Q: The target is the regulatory protein RecX from Clostridia: MYDNIEEFDKLKTKILKYIMYKKRTEKEVIQKFSSSVDQNLLEDVIEHLKEIGYINDESYIERAVNEFMAINTLSIREMKNKLYAKGISSDIIDWYFEKNEDEIVEYELRCAKKIILKKQPQMEREEIEQFLYRKGYSLEITKEAFEEV

The starting binder is an antibody Fv: VH: DVQLQESGPSLVKPSQTLSLTCSVTGDSVSKRLWSWIRKFPGNRLEYMGYVSRSGSTNYNPSLKSRISITRDTSKNQYYLDLNSVTTEDTATYYCANLLMGYWGQGTLVTVSA VL: DIVLTQSPATLSVTPGNSVSLSCRASQSIGKDLHWYQQKSHESPRLLIKFATTRESGIPSRFSGSGSGTDFTLSINSVETEDFGMYFCQQDYNFRFTFGGGTKLEIK

A model of the two together, with the target as the first chain:
Amino acid sequence: MYDNIEEFDKLKTKILKYIMYKKRTEKEVIQKFSSSVDQNLLEDVIEHLKEIGYINDESYIERAVNEFMAINTLSIREMKNKLYAKGISSDIIDWYFEKNEDEIVEYELRCAKKIILKKQPQMEREEIEQFLYRKGYSLEITKEAFEEV
Amino acid sequence: DVQLQESGPSLVKPSQTLSLTCSVTGDSVSKRLWSWIRKFPGNRLEYMGYVSRSGSTNYNPSLKSRISITRDTSKNQYYLDLNSVTTEDTATYYCANLLMGYWGQGTLVTVSA
Amino acid sequence: DIVLTQSPATLSVTPGNSVSLSCRASQSIGKDLHWYQQKSHESPRLLIKFATTRESGIPSRFSGSGSGTDFTLSINSVETEDFGMYFCQQDYNFRFTFGGGTKLEIK
């Protein structure tokens, strides 16, 4: 029991240094430490850090999406792929994008309109529609974006 | 307009599996996040879990070893299975989309010998 | 989990008077707090979404206020059909939780 507490605190300190340097997802923490420590100990420390708020994939996803939206270059499909690659599970990604659907639609329309305005002098509507489709925009978003430019 | 309707047995014996169906009309099961919630005697509500549009599930940790939520997109239905029930699982069960605030009418399930 | 604490547990009121129901969150949840009404043998009915936005078809005597940790549902001039249970619910994260409820009853 006493030795388990010392091992817990040692691992907690290592993980905190890793997190404090840069915000990390739960998957990133697991990948960093899983090969070097006991799996039960790692699970216990991760659960503790989640309980006290140092590991929070929901908080990570909100910050990441806000940063993506500020850049105005990624489609929603591209954003979801990046979040999945960071280790955020599909159920959390789906929850976040459904919860924030109004903001997501506004962003998608803004990005699609920007693309249309940039390409319209050089390309026909059908060519722009195909470009938007390949980049991950739905037909519905594309249609609405053309109506608003 | 979205409508949800629960169906299944009203009486289940202890140690058995409680199985419920939610039938959805007015929207596609494959396009939304769909939840199960239960209301205990005494009016306490408990979120049980959801199935998302990609088919991924998330469960309340208190139920994680006993709960399964699945769906059948061809029937536009999703399902709750709760294993190893006890009398403490007696509740009114609701299907819902909590993000849009749509609820079924609820079905009372009694767990009794 | 995010705990929602509703108070009072029971609120007795004479029709025509106004009431306020409280919901307190165990951490800041911004405006991700929703109010439901549930009458006997009925499903929950969404009244207020995102702390302050009245759902379509809900009478104007219902209003919501607050953000962060402290939230209030107000009912001006309570009508007889308003008696029942009131719940708050958060979707700030994917582990949805509900308050314990306030029973609104006739005095």
């Amino acid at each position: 029991m006493y030795d388990n507490i010392e091992e817990f605190d040692k691992l907690k300190t290592k993980i905190l240094k890793y997190i404090m340097y840069k915000k990390r997802t739960e998957k990133e923490v697991i990948q960093k430490f899983s090969s070097s420590v006991d799996q039960n100990l790692l699970e216990d420390v991760i659960e503790h850090l989640k309980e006290i708020g140092y590991i929070n994939d929901e908080s990570y996803i909100e910050r990441a999406v806000n940063e993506f939206m500020a850049i105005n270059t990624l489609s929603i499909r591209e954003m979801k792929n990046k979040l999945y690659a960071k280790g955020i599970s599909s159920d959390i990604i789906d929850w976040y994008f459904e919860k924030n659907e109004d903001e997501i639609v506004e962003y998608e329309l803004r990005c699609a309109k920007k693309i249309i305005l940039k390409k319209q002098p050089q390309m026909e509507r059908e060519e722009i529609e195909q470009f938007l489709y390949r980049k991950g925009y739905s037909l519905e978003i594309t249609k609405e974006a053309f109506e608003e430019v | 307009d979205v409508q949800l309707q629960e169906s299944g047995p009203s009486l289940v014996k202890p140690s058995q599996t409680l199985s419920l169906t939610c039938s959805v009309t007015g929207d596609s099961v494959s396009k939304r996040l769909w939840s199960w919630i239960r209301k205990f005697p005494g009016n306490r509500l408990e979120y049980m879990g959801y199935v998302s549009r990609s088919g991924s599930t998330n469960y309340n940790p208190s139920l994680k070893s006993r709960i399964s939520i699945t769906r059948d997109t061809s029937k536009n239905q999703y399902y709750l299975d709760l294993n190893s029930v006890t009398t403490e699982d007696t509740a009114t069960y609701y299907c819902a989309n909590l993000l849009m605030g749509y609820w079924g009418q609820g079905t009372l399930v009694t767990v009794s010998a | 989990d995010i705990v929602l604490t509703q108070s009072p547990a029971t609120l007795s009121v004479t029709p025509g008077n106004s009431v306020s129901l409280s919901c307190r969150a165990s951490q800041s949840i911004g405006k991700d707090l929703h109010w439901y009404q549930q009458k006997s043998h009925e499903s929950p009915r969404l009244l207020i979404k995102f702390a302050t936005t009245r759902e379509s078809g809900i009478p104007s005597r219902f209003s919501g206020s607050g953000s962060g940790t402290d939230f209030t549902l107000s009912i001006n001039s309570v009508e007889t059909e308003d008696f029942g249970m009131y719940f708050c619910q958060q979707d700030y994260n994917f582990r949805f939780t509900f308050g314990g409820g306030t029973k609104l009853e006739i005095k």

Where do they meet?

A: At a largely helical, acidic site, where target Ile92 and Trp95 lie among Asp91, Asp94, Glu98, Lys99 and Glu101, with Glu58 nearby. None of these binders has been made or assayed, so structures and outcomes alike are predictions. Numbering runs sequentially along each chain, not by an antibody scheme.

Q: The start is our baseline. Light-chain Asp32 forms a salt bridge with target Lys99. With tyrosine in its place, is binding tightened or loosened?

A: Greatly loosened, the predictions suggest. No reliable pose emerges, but losing the charge pair is a likely cause.

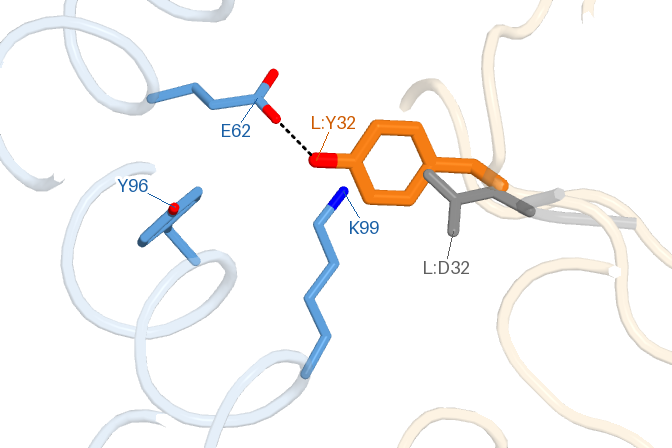
Tyrosine (orange) in place of light-chain Asp32 (gray), with target Glu62, Tyr96 and Lys99 (blue). Here and below, any dashes link polar atoms that lie close in one sampled model; a bond that most other predictions lack is treated as absent in the text.

Q: Heavy-chain Thr57 only grazes target Asp91. How does lysine in its place alter the interaction?

A: The predicted interaction is sharply diminished. The candidate has no dependable pose, and so faint an original contact doesn't explain the loss.

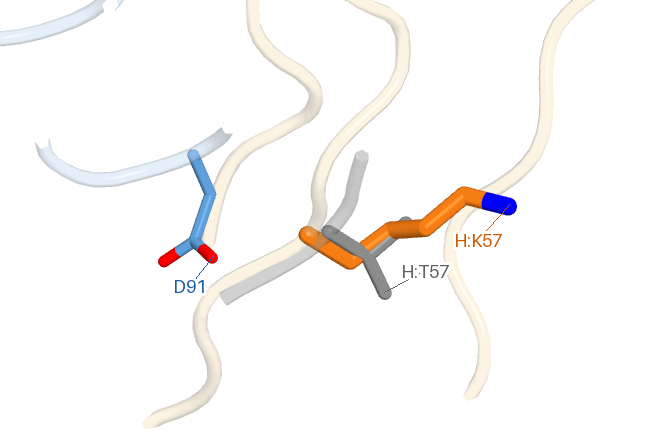
Lysine in place of heavy-chain Thr57, overlaid on the earlier pose, with target Asp91.

Q: Heavy-chain Asn58 rests against target Asp91 and hydrogen-bonds to it. Is serine tolerated there?

A: No, much of the predicted affinity is lost. The pose is uncertain, but serine may be too short to keep that bond.

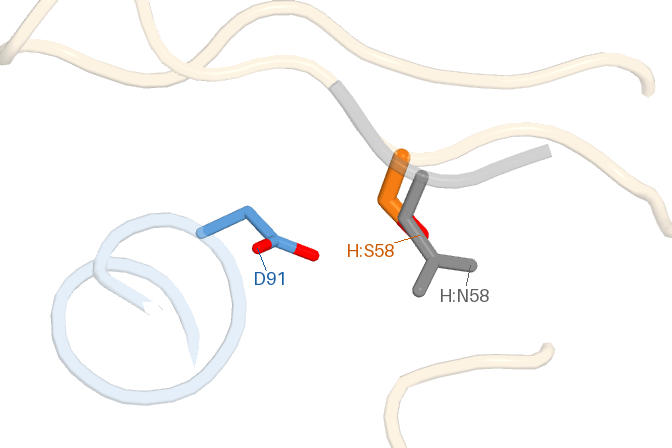
Serine in place of heavy-chain Asn58, with target Asp91.

Q: Heavy-chain Ser54 hydrogen-bonds to target Asp94 through backbone and side chain. Does alanine in its place tighten or loosen binding?

A: It is predicted to loosen it. No trustworthy pose shows why, though alanine lacks a hydroxyl to offer the carboxylate.

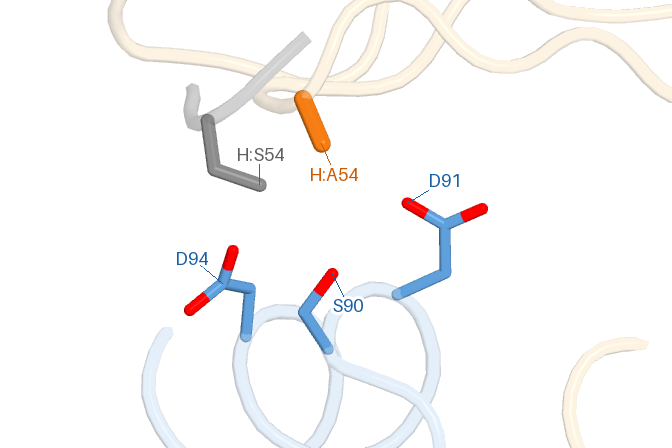
Alanine in place of heavy-chain Ser54, with target Ser90, Asp91 and Asp94.

Q: Heavy-chain Arg32 lies against target Glu98 and pairs with Glu101. What does lysine in its place do?

A: It leaves the modelled interaction about the same. Lysine keeps both contacts, so either positive side chain seems to serve. The start remains the baseline.

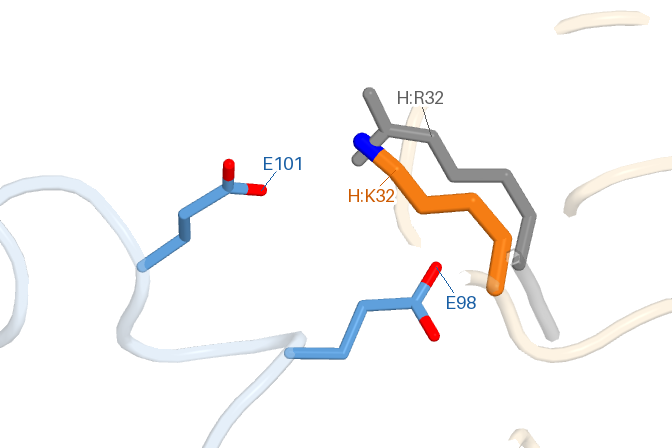
Lysine in place of heavy-chain Arg32, with target Glu98 and Glu101.

Q: Heavy-chain Leu99 touches target Trp95, Glu98 and Lys99. Is alanine tolerated in its place?

A: Yes, and predicted affinity even improves, making this the baseline. Alanine touches the same residues. Heavy-chain Ser54 and Ser56 gain hydrogen bonds to target Asp91, while heavy-chain Ser52 lets go of target Asp94. Less bulk may let the neighbouring loops settle differently.

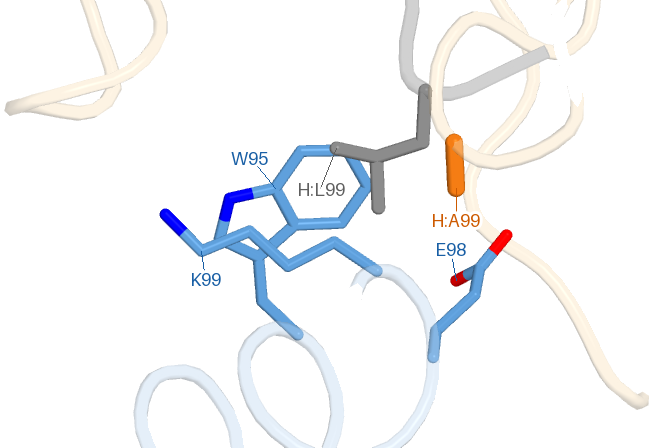
Alanine in place of heavy-chain Leu99, with target Trp95, Glu98 and Lys99.

Q: Light-chain Phe96 sits against target Trp95. With histidine in its place, is binding tighter or looser?

A: Looser, as modelled. Histidine hydrogen-bonds to that tryptophan, but heavy-chain Ser54 and Ser56 lose their bonds to target Asp91. A polar contact seems a poor exchange for nonpolar packing here.

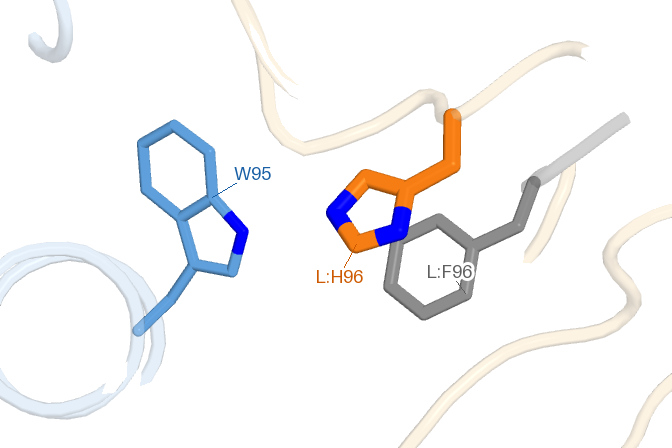
Histidine in place of light-chain Phe96, with target Trp95.

Q: Heavy-chain Leu33 touches target Trp95 and makes a backbone hydrogen bond to target Glu98. How does phenylalanine in its place alter the interaction?

A: The predicted interaction is enhanced, and this candidate becomes the baseline. The backbone bond stays, and the ring spreads across target Asp91, Asp94, Trp95 and Glu98, probably covering the helix face more fully.

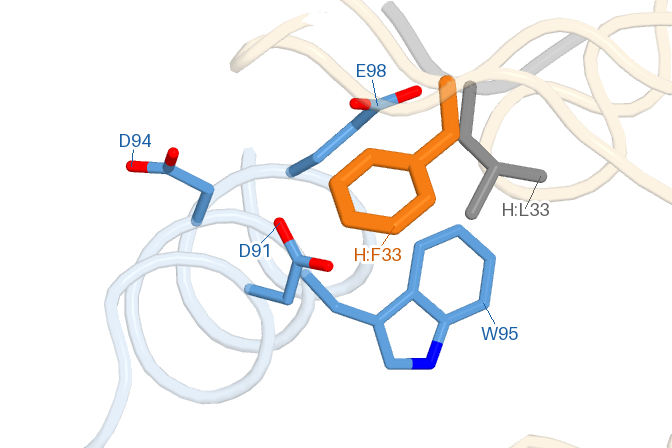
Phenylalanine in place of heavy-chain Leu33, with target Asp91, Asp94, Trp95 and Glu98.

Q: Is valine tolerated in place of light-chain Phe96, the neighbour of target Trp95?

A: No, computed affinity falls. Valine makes no lasting target contact, probably because it cannot reach the tryptophan.

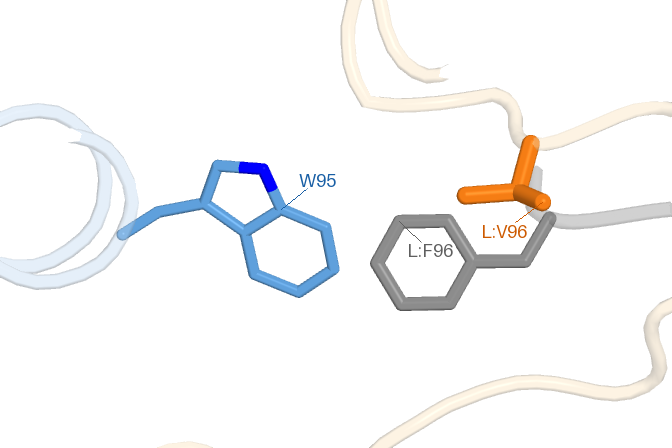
Valine in place of light-chain Phe96, with target Trp95.

Q: Heavy-chain Phe33 covers that helix face, and light-chain Phe94 touches target Asp91, Ile92 and Trp95. With isoleucine in place of the first and aspartate in place of the second, is binding tightened or loosened?

A: Greatly loosened, by prediction, with no convincing pose. Aspartate may be repelled by target Asp91, and isoleucine may cover less surface, but their effects can't be separated.

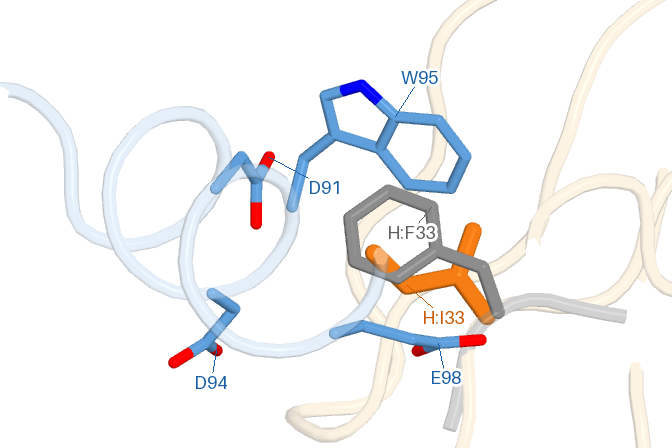
Isoleucine in place of heavy-chain Phe33, with target Asp91, Asp94, Trp95 and Glu98.

Q: Light-chain Phe50 leans on target Lys99. How does arginine in its place, together with leucine in place of light-chain Phe94, alter the interaction?

A: The modelled interaction is enhanced, and both mutations join the baseline. Arginine forms salt bridges with target Glu58 and Glu62, despite sitting near the positive Lys99. Leucine keeps the contacts with target Asp91, Ile92 and Trp95, and light-chain Asp91 gains a hydrogen bond to that tryptophan. The new charge pairs plausibly help, but neither mutation is assessed alone.

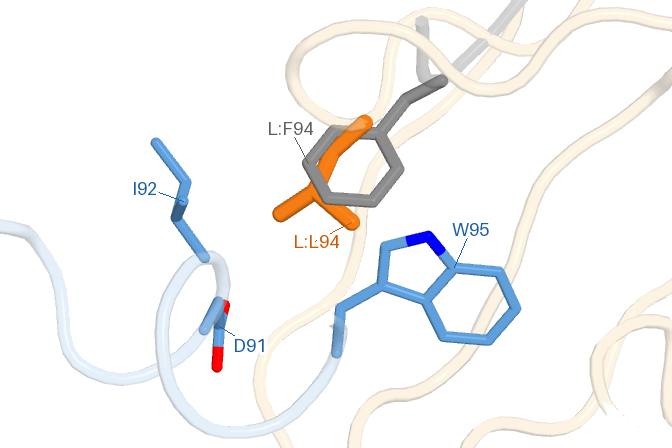
Leucine in place of light-chain Phe94, with target Asp91, Ile92 and Trp95.

Q: Light-chain Gln27 touches target Glu51, and light-chain Phe96 still meets target Trp95. Are asparagine and tyrosine, respectively, tolerated in their places?

A: No, predicted affinity drops. Asparagine has no stable target contact, while tyrosine hydrogen-bonds to target Trp95. The pose shifts, and light-chain Arg50 trades target Glu58 for Asn100 and Glu103. The added polarity recalls the histidine candidate, though either mutation could be responsible.

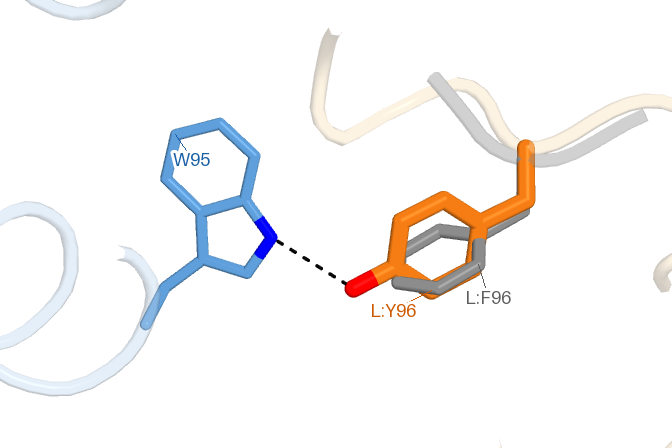
Tyrosine in place of light-chain Phe96, with target Trp95 and the old binder overlaid on the new pose.

Q: Heavy-chain Asn97 hydrogen-bonds to target Glu98. With phenylalanine in its place, plus isoleucine in place of the helix-covering heavy-chain Phe33, is binding tighter or looser?

A: Looser, the predictions say. The new phenylalanine only brushes target Glu98. Isoleucine keeps the backbone bond and touches target Trp95 and Glu98, but misses Asp91 and Asp94. The lost hydrogen bond and the reduced packing may each contribute.

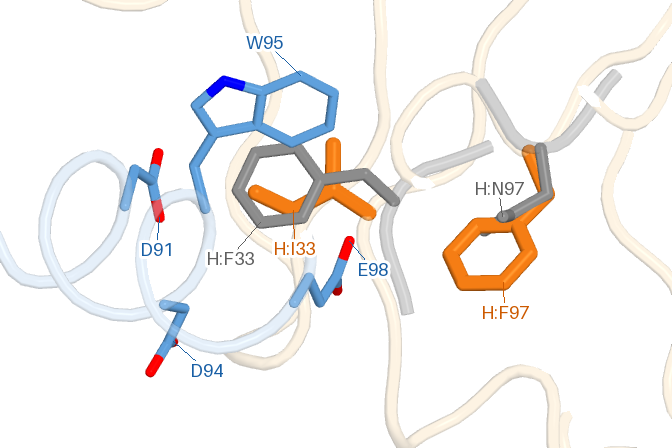
Isoleucine and phenylalanine in place of heavy-chain Phe33 and Asn97, with target Asp91, Asp94, Trp95 and Glu98.

Q: On this baseline, what does lysine do in place of heavy-chain Arg32, which still meets target Glu98 and Glu101?

A: It leaves the computed interaction essentially unaltered. Packing and salt bridge persist, again suggesting that the shared charge is what matters. The baseline keeps arginine.

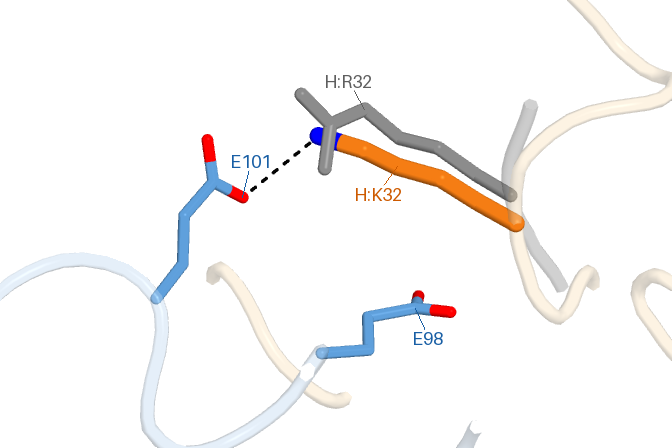
Lysine in place of heavy-chain Arg32, with target Glu98 and Glu101.

Q: Heavy-chain Arg53 rests on target Asp94, near the like charge of target Lys80. Is tyrosine tolerated in its place?

A: No, affinity is expected to fall. Tyrosine touches target Asp94 and Glu98 and hydrogen-bonds to the latter, but heavy-chain Ser54 loses its bond to target Asp91. A positive charge may suit this acidic patch despite the nearby lysine.

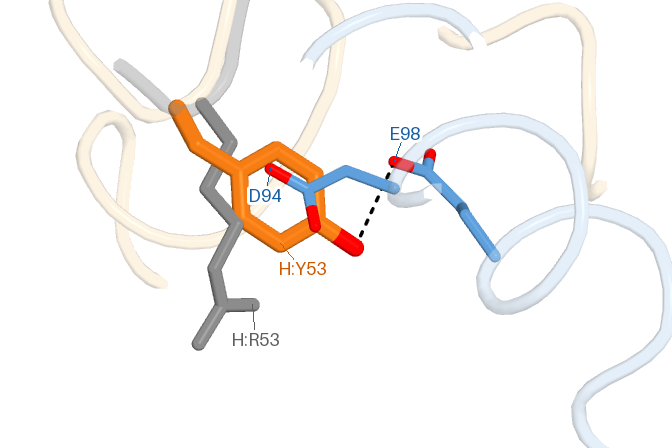
Tyrosine in place of heavy-chain Arg53, with target Asp94 and Glu98.

Q: Light-chain Leu94 contacts target Asp91, Ile92 and Trp95. Does valine in its place tighten or loosen binding?

A: Seemingly neither, as modelled. Valine gives up target Asp91 but keeps Ile92 and Trp95, probably the more important partners. Leucine stays.

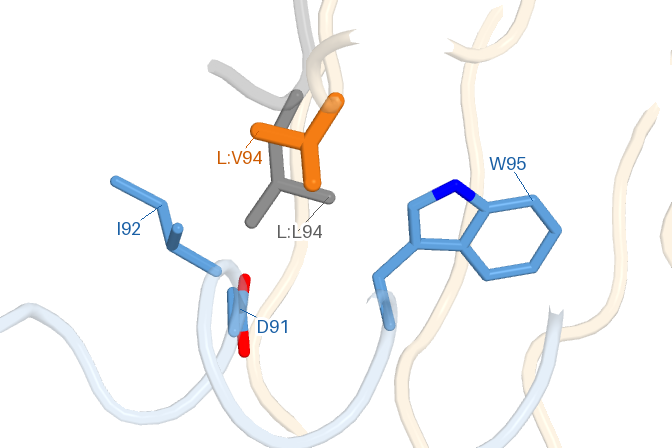
Valine in place of light-chain Leu94, with target Asp91, Ile92 and Trp95.

Q: Light-chain Tyr92 lies against target Asn56 and hydrogen-bonds to it. How does histidine in its place alter the interaction?

A: The predicted interaction hardly changes, and tyrosine stays. Histidine scarcely reaches target Asn56, and light-chain Arg50 loses its bridge to target Glu58, so those contacts may contribute little.

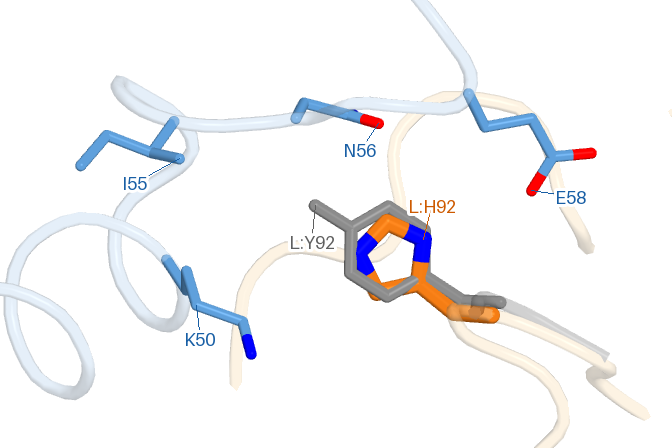
Histidine in place of light-chain Tyr92, with target Lys50, Ile55, Asn56 and Glu58.

Q: Which design comes out best?

A: The one combining heavy-chain Phe33 and Ala99 with light-chain Arg50 and Leu94: VH: DVQLQESGPSLVKPSQTLSLTCSVTGDSVSKRFWSWIRKFPGNRLEYMGYVSRSGSTNYNPSLKSRISITRDTSKNQYYLDLNSVTTEDTATYYCANLAMGYWGQGTLVTVSA VL: DIVLTQSPATLSVTPGNSVSLSCRASQSIGKDLHWYQQKSHESPRLLIKRATTRESGIPSRFSGSGSGTDFTLSINSVETEDFGMYFCQQDYNLRFTFGGGTKLEIK

It is predicted to bind far better than the start, and its interface is modelled with confidence.

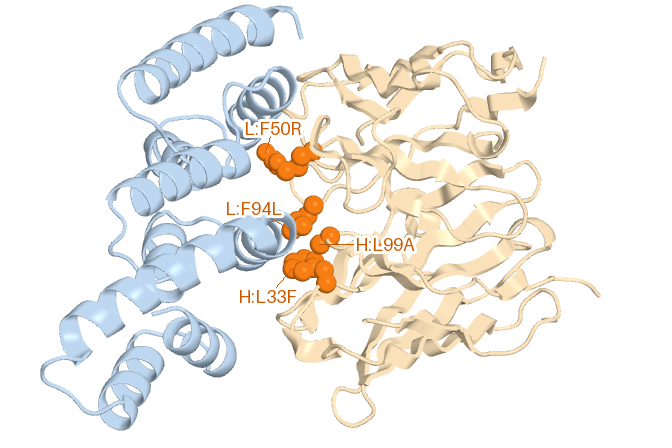
The final complex, with the target pale blue, the binder pale orange and the changed side chains as orange spheres.

Q: What does this target want from a binder?

A: The predictions favor well-fitted nonpolar side chains around target Trp95: a broad ring at heavy-chain 33, a small residue at heavy-chain 99, phenylalanine at light-chain 96, and leucine or valine at light-chain 94.

Around that core, they favor complementary charges and hydrogen bonds. That means arginine or lysine at heavy-chain 32, arginine at heavy-chain 53 and probably light-chain 50, and light-chain Asp32 facing target Lys99. Heavy-chain Ser54, Asn58 and probably Asn97 are worth keeping beside the target's carboxylates.

They disfavor lysine at heavy-chain 57, possibly an acid at light-chain 94, and a smaller or more polar side chain at light-chain 96, even one that adds a hydrogen bond.